The target is the laminin G-like domain of an EGF and laminin G domain-containing protein from Acropora millepora.

Target sequence: SASRQFTGEGYLEYRTTSGNIIDSDKDELRVEFSTVQPSGLLFYARNSGGPFADYVALELVGGRLRFSIRYGRSSHSTENLHETLLGKNLNDAKSHSVEILHDKDVTTIYLDKTSDQEKAEHSFKTKYTKLDIDVAMYVGGAFDFKALLSVKSNALFMGCIFQAEFKKILPGPEKVIDFLKDDKVTTYPRTMNQKC

Starting minibinder sequence: EEKEYVKAFLKMGITKEDIEKLIKEAGEDFDVVVLAEAEVDGKTYWLVAKNNYPNGEPEYLLMDEDGNVLQEFKLEGDKLIPIDLN

A model of the two together, with the target as the first chain:
């Protein structure tokens, strides 16, 4: 099936400008990966608005899964910000799956699908939990980590990604972006096209 | 040599004390703190402190409306000094 080898020097980009803006009350992110590196950016979504932008970040930091999300209101408020750390030693060359479910004010994260599954859930107290993505979504890295809010790994992912899918569910119609197959996804550099 | 938006922030004379006060107001778990805002030629720019804890001191960055980082600064003594983006 689909897979992509990430070299530690490349990434995938899906631009969400113009007619591709994502405006989501309910969505799902699914990433399946394997790596031996302790740190690396798995997924990042960003909005315009400078320091007040929305973001979603999924990364490995010291062998742990780090998820962070902010609904952009104010850089001084923590009501709209959430961070979760799950797992340990995830850089063990085995496949690990992550599922992140956003349903209005509730965000649920699942790590792995076996008896060792870890789960985290957060309910935001604010009603302003619509995810707006009007710049881009990235898998495996980005061109400039200093421009990415919240990111702690500061490393391009090196390893394999077996699934990377963002699905906007509400408001309808549903939109699915499969980062491994979608024609609108750009590979940087273009030579990073090997399967695992 | 320096861009007008960089000159605008240097002219503000933002000090270490100003930065520490703003970070303290934001709390130790801050993500990004806006230190200053300037409008140059009809566009808005922000000087920010981006949290790097526990890895080190905050990163001081100049951002545009699209979220691009246009300049980095280093806090030397009491002043922010422009440094090259790497």
């Amino acid at each position: 099936s689909a897979s992509r080898q990430f070299t530690g020097e490349g990434y995938l980009e899906y631009r969400t400008t113009s007619g591709n803006i994502i405006d989501s009350d309910k969505d799902e992110l699914r990433v399946e990966f394997s790596t031996v590196q302790p740190s690396g950016l798995l997924f990042y979504a960003r909005n315009s608005g400078g320091p007040f932008a929305d973001y979603v970040a999924l990364e490995l930091v010291g062998g742990r899964l780090r998820f962070s999300i902010r609904y952009g209101r104010s850089s001084h408020s923590t009501e709209n910000l959430h961070e979760t750390l799950l797992g340990k030693n995830l850089n063990d060359a085995k496949s690990h799956s992550v599922e992140i479910l956003h349903d209005k004010d509730v965000t649920t994260i699942y790590l792995d699908k076996t008896s060792d599954q870890e789960k985290a859930e957060h309910s935001f107290k604010t009603k302003y939990t619509k995810l707006d993505i009007d710049v881009a979504m990235y898998v495996g890295g980005a061109f400039d980590f200093k421009a990415l809010l919240s990111v702690k790994s500061n490393a391009l992912f090196m390893g394999c990604i077996f699934q990377a899918e963002f699905k906007k569910i509400l408001p309808g119609p549903e939109k699915v972006i499969d980062f491994l197959k979608d024609d609108k996804v750009t590979t940087y550099p273009r030579t990073m096209n090997q399967k695992c | 040599e320096e861009k007008e938006y960089v000159k605008a922030f240097l002219k503000m004379g933002i000090t270490k004390e100003d930065i520490e006060k703003l970070i303290k107001e934001a709390g130790e778990d801050f993500d990004v703190v806006v230190l200053a805002e300037a409008e140059v030629d009809g566009k808005t720019y922000w000087l920010v402190a981006k949290n790097n804890y526990p890895n080190g001191e905050p990163e001081y960055l100049l951002m545009d409306e699209d979220g691009n980082v246009l300049q980095e600064f280093k806090l030397e003594g009491d002043k922010l000094i422009p440094i090259d983006l790497n």

All structures and outcomes described here are computed predictions, and none has been checked by experiment.

## Design 1: p.Met63Tyr

The substitution p.Met63Tyr replaces a methionine in the binder's third strand that rests against target Gly50. The design is inferior by the score to the starting sequence, which remains the incumbent. No reliable binding arrangement is predicted. Glycine leaves the target backbone exposed, and a flexible, nonpolar methionine probably fits against it more easily than a rigid ring.

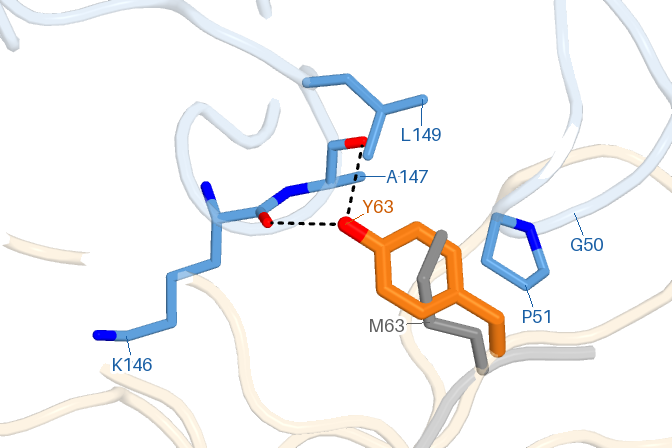
Binder p.Met63Tyr is shown with the old side chain in gray, the new one in orange, and target Gly50, Pro51, Lys146, Ala147 and Leu149 in blue. Throughout, dashed lines are the polar contacts of just the one model drawn; the text goes by what most predictions agree on, which may be fewer bonds.

## Design 2: p.Trp46Leu

In the binder's second strand, p.Trp46Leu replaces a tryptophan that covers target Pro51 and Phe52. By the score, the result is far inferior to the incumbent. The binder can no longer be placed with confidence, which suggests that these nonpolar target rings need a broader partner than leucine.

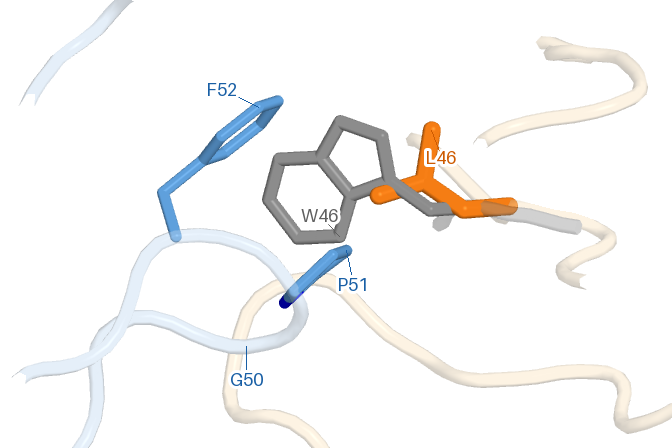
Binder p.Trp46Leu is shown with target Gly50, Pro51 and Phe52.

## Design 3: p.Asp84Pro

The substitution p.Asp84Pro alters a binder loop residue with no stable target contact. The design scores about level with the incumbent and is not retained. Proline also stays clear of the target. Elsewhere, a hydrogen bond to target Arg46 passes from the backbone of binder Asp66 to binder Asn68, possibly an even exchange.

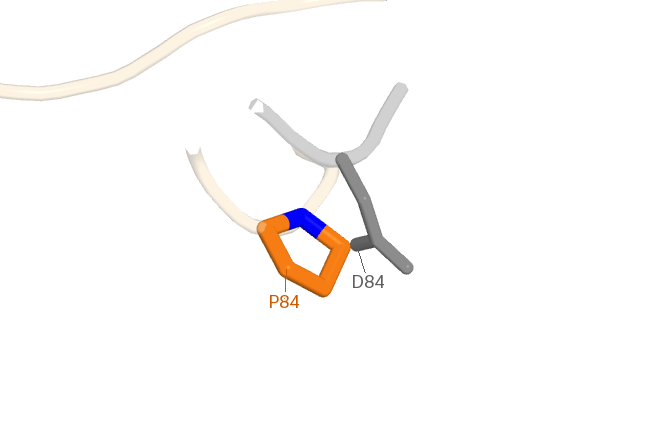
Binder p.Asp84Pro is shown, with no target residue near enough to draw.

## Design 4: p.Lys11Asp

With p.Lys11Asp, a charge is reversed in the binder's first helix, where lysine does not engage the target. The score is essentially unchanged, and the incumbent stands. Aspartate finds no partner either, so this charge appears to matter little.

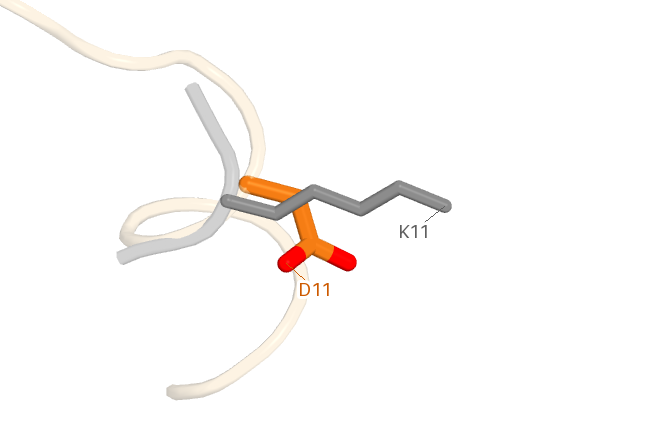
Binder p.Lys11Asp is shown without nearby target residues.

## Design 5: p.Met63Asn

The substitution p.Met63Asn exchanges the binder methionine lying against target Gly50 for a short, polar residue. This design is far inferior by the score. It yields no dependable model of the complex. Together with the tyrosine result, this suggests that the site favors reach, flexibility and nonpolar character in combination.

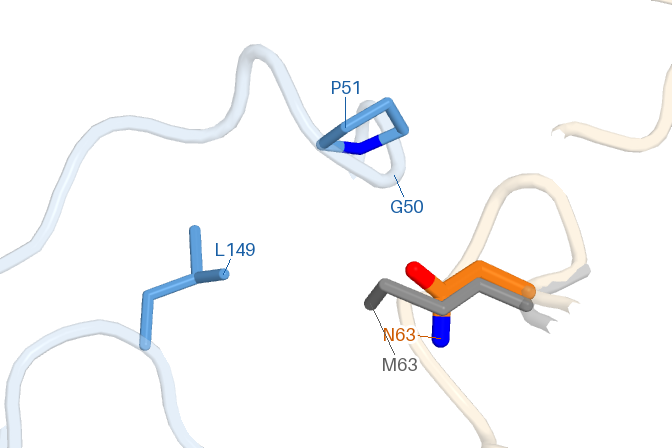
Binder p.Met63Asn is shown with target Gly50, Pro51 and Leu149.

## Design 6: p.Glu39Asp

In the binder's first strand, p.Glu39Asp shortens an acidic side chain that has no lasting target contact. Design and incumbent are comparable by the score, and glutamate stays. Aspartate preserves the charge and adds no contact, which probably explains the tolerance.

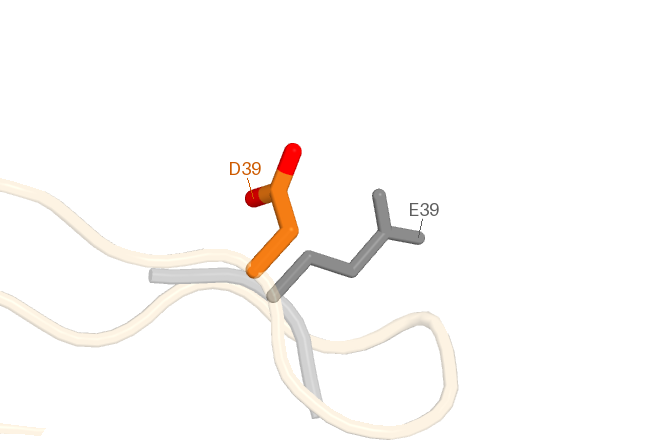
Binder p.Glu39Asp is shown, with the target out of range.

## Design 7: p.Glu59Tyr

The substitution p.Glu59Tyr replaces a glutamate in the binder's third strand that forms a salt bridge with target Lys146. The design is superior by the score and becomes the incumbent.

Tyrosine lies against target Lys146, as does binder Lys50, while binder Val69 loses that contact. Hydrogen bonds also form from the backbone of binder Tyr53 to target Asn154, and from binder Asn68 to target Arg46. The ring plausibly suits the long hydrocarbon portion of the target lysine, whose charge is still paired with binder Glu72.

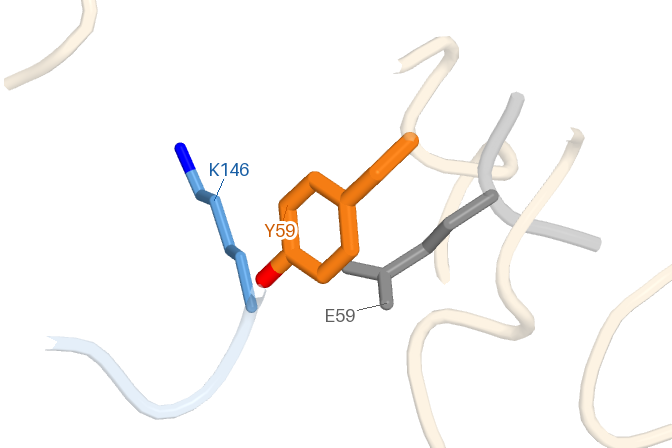
Binder p.Glu59Tyr is shown with target Lys146.

## Design 8: p.Gly67Trp

In a binder loop, p.Gly67Trp replaces a glycine that only grazes target Arg46, Gly50 and Ala147. By the score, this design is inferior to the incumbent.

Tryptophan contacts target Gly50, Pro51, Ala147 and Leu149, and its backbone hydrogen-bonds to target Arg46. However, binder Val34 and Trp46 lose target Phe52, and binder Val48 loses target Pro51. The added bulk seems to gain its contacts by displacing more valuable packing.

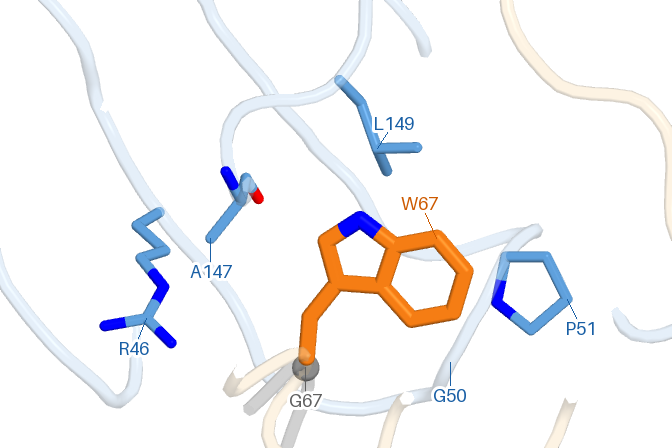
Binder p.Gly67Trp is shown with target Arg46, Gly50, Pro51, Ala147 and Leu149.

## Design 9: p.Asp31Asn

The substitution p.Asp31Asn neutralizes a binder loop aspartate that touches target Ser150 and hydrogen-bonds to its backbone. The outcome is inferior by the score. Asparagine still touches Ser150 but bonds to target Tyr55 instead, and the link from binder Tyr53 to target Asn154 disappears. A carboxylate may be the better acceptor for the target backbone here.

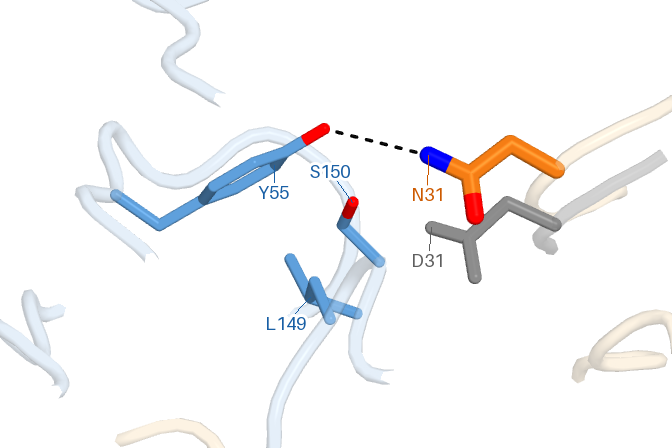
Binder p.Asp31Asn is shown with target Tyr55, Leu149 and Ser150.

## Design 10: p.Trp46Ile

With p.Trp46Ile, isoleucine replaces the binder tryptophan that spans target Gly50, Pro51 and Phe52 in the incumbent. The design proves far inferior by the score. Isoleucine reaches only Pro51, and binder Val34 loses its contact with that proline. As with leucine, hydrophobicity apparently cannot make up for the lost ring surface.

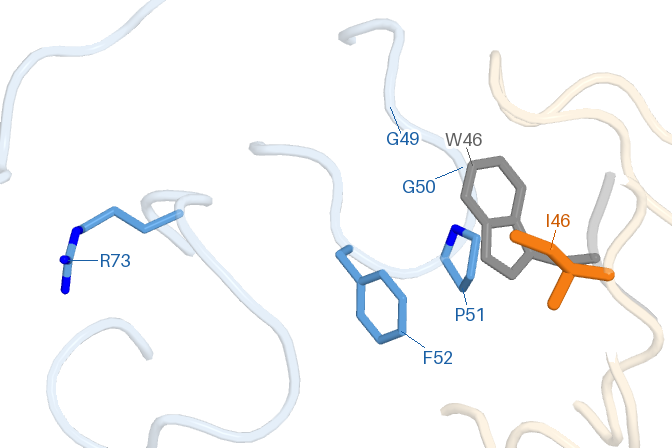
Binder p.Trp46Ile is shown with target Gly49, Gly50, Pro51, Phe52 and Arg73.

## Design 11: p.Lys21Glu

In the binder's second helix, p.Lys21Glu reverses the charge of a residue with no persistent target contact. The result is superior by the score, and the substitution joins p.Glu59Tyr in the incumbent. Glutamate does not engage the target either, although binder Met63 gains contact with target Pro51. The contacts offer no direct explanation for the improvement.

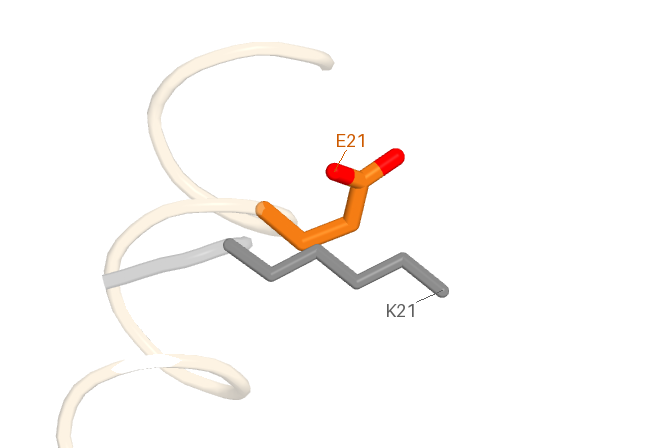
Binder p.Lys21Glu is shown, with no target residue close by.

## Design 12: p.Asp66Pro

The substitution p.Asp66Pro replaces a binder loop aspartate that lightly brushes target Arg46, Asn47, Ser48 and Val135. Superior by the score, this design becomes the incumbent.

Proline sits against target Val135, and its backbone hydrogen-bonds to target Arg46. That arginine also gains a bond to the backbone of binder Glu65 and loses the one to binder Asn68, while binder Met63 picks up target Gly50. Proline probably supplies a nonpolar surface for the valine and steadies the loop with its carbonyls facing the arginine.

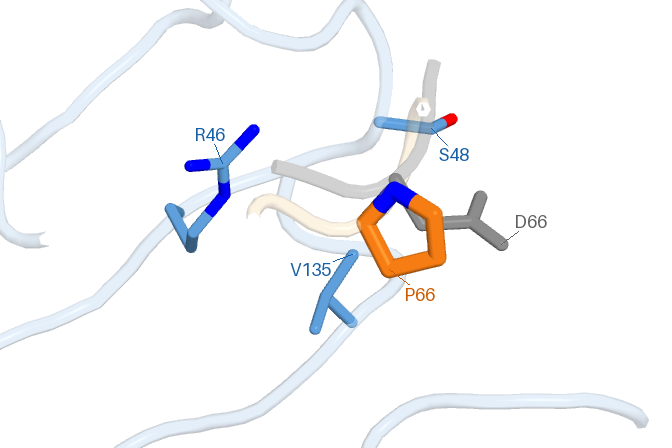
Binder p.Asp66Pro is shown with target Arg46, Ser48 and Val135.

## Design 13: p.Asp78Asn

With p.Asp78Asn, a binder loop residue lacking consistent target contact loses its charge. The score hardly moves, and the substitution is not kept. Asparagine likewise remains outside the interface, in keeping with the neutral result.

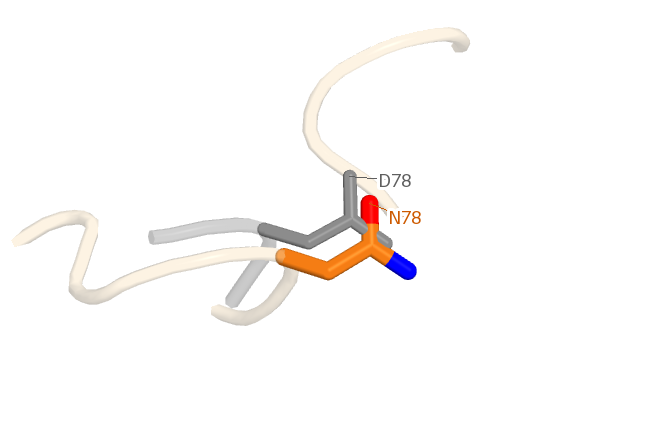
Binder p.Asp78Asn is shown without neighboring target residues.

## Design 14: p.Tyr59Val

The substitution p.Tyr59Val replaces the binder tyrosine lying along target Lys146. Against the incumbent, the design is far inferior by the score.

Valine makes no stable target contact. Binder Lys50 gains hydrogen bonds to the backbone of target Phe145 and Lys146, but binder Glu65 loses its bond to target Arg46, and binder Pro66 leaves target Val135. Valine is probably too short to reach the target lysine, which both glutamate and tyrosine engage.

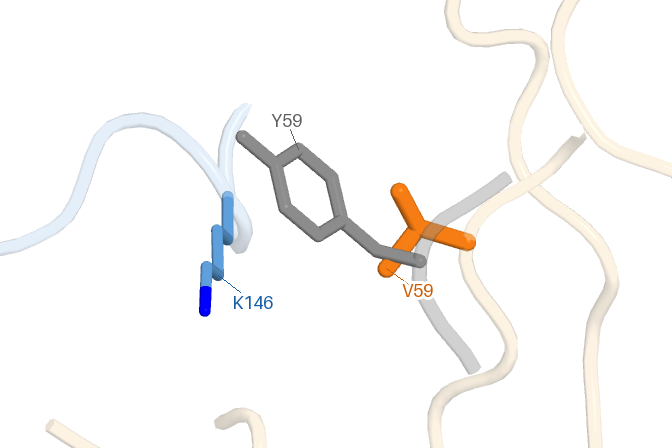
Binder p.Tyr59Val is shown with target Lys146.

## Design 15: p.Glu65Ser

In a binder loop, p.Glu65Ser replaces a glutamate whose backbone hydrogen-bonds to target Arg46 and to the backbone of target Gly49 and Gly50. By the score, the result is far inferior. No convincing bound arrangement emerges. Serine could in principle form the same backbone bonds, so the contacts do not explain the loss; altered loop shape is one possibility.

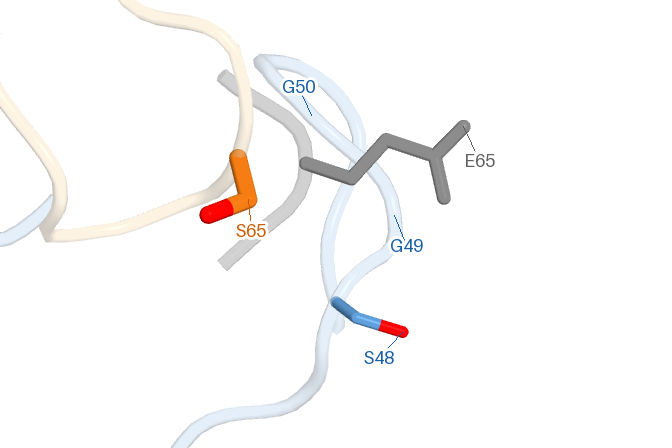
Binder p.Glu65Ser is shown with target Ser48, Gly49 and Gly50.

## Final design and target preferences

Design 12 is the best overall, carrying p.Lys21Glu, p.Glu59Tyr and p.Asp66Pro. It is far superior to the start by the score, and its interface is predicted with confidence.

Final sequence: EEKEYVKAFLKMGITKEDIEELIKEAGEDFDVVVLAEAEVDGKTYWLVAKNNYPNGEPYYLLMDEPGNVLQEFKLEGDKLIPIDLN

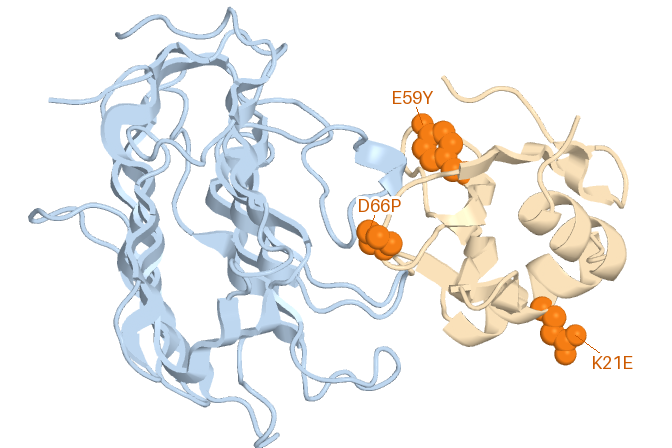
The final complex is shown with the target in pale blue, the binder in pale orange, and side chains that differ from the start as orange spheres.

The predictions favor a nonpolar binder sheet over target Gly50, Pro51 and Phe52, built from a broad Trp46, a flexible Met63, and compact Val34 and Val48. At target Lys146, they favor packing from binder Tyr59 and Leu61, with an acidic Glu72 pairing the charge. Binder Val32 and Val69 cover target Leu149 and Ala147, respectively.

In the binder loops, the preferred residues are Asp31 for the backbone of target Ser150, and Glu65 and Pro66, whose backbones meet the target loop from Arg46 to Gly50. Binder Glu21 is also favored, for reasons that remain unclear.

The predictions argue against smaller aliphatic residues at binder positions 46 and 59, tyrosine or asparagine at 63, asparagine at 31, serine at 65, and bulk at 67 that disturbs the central packing.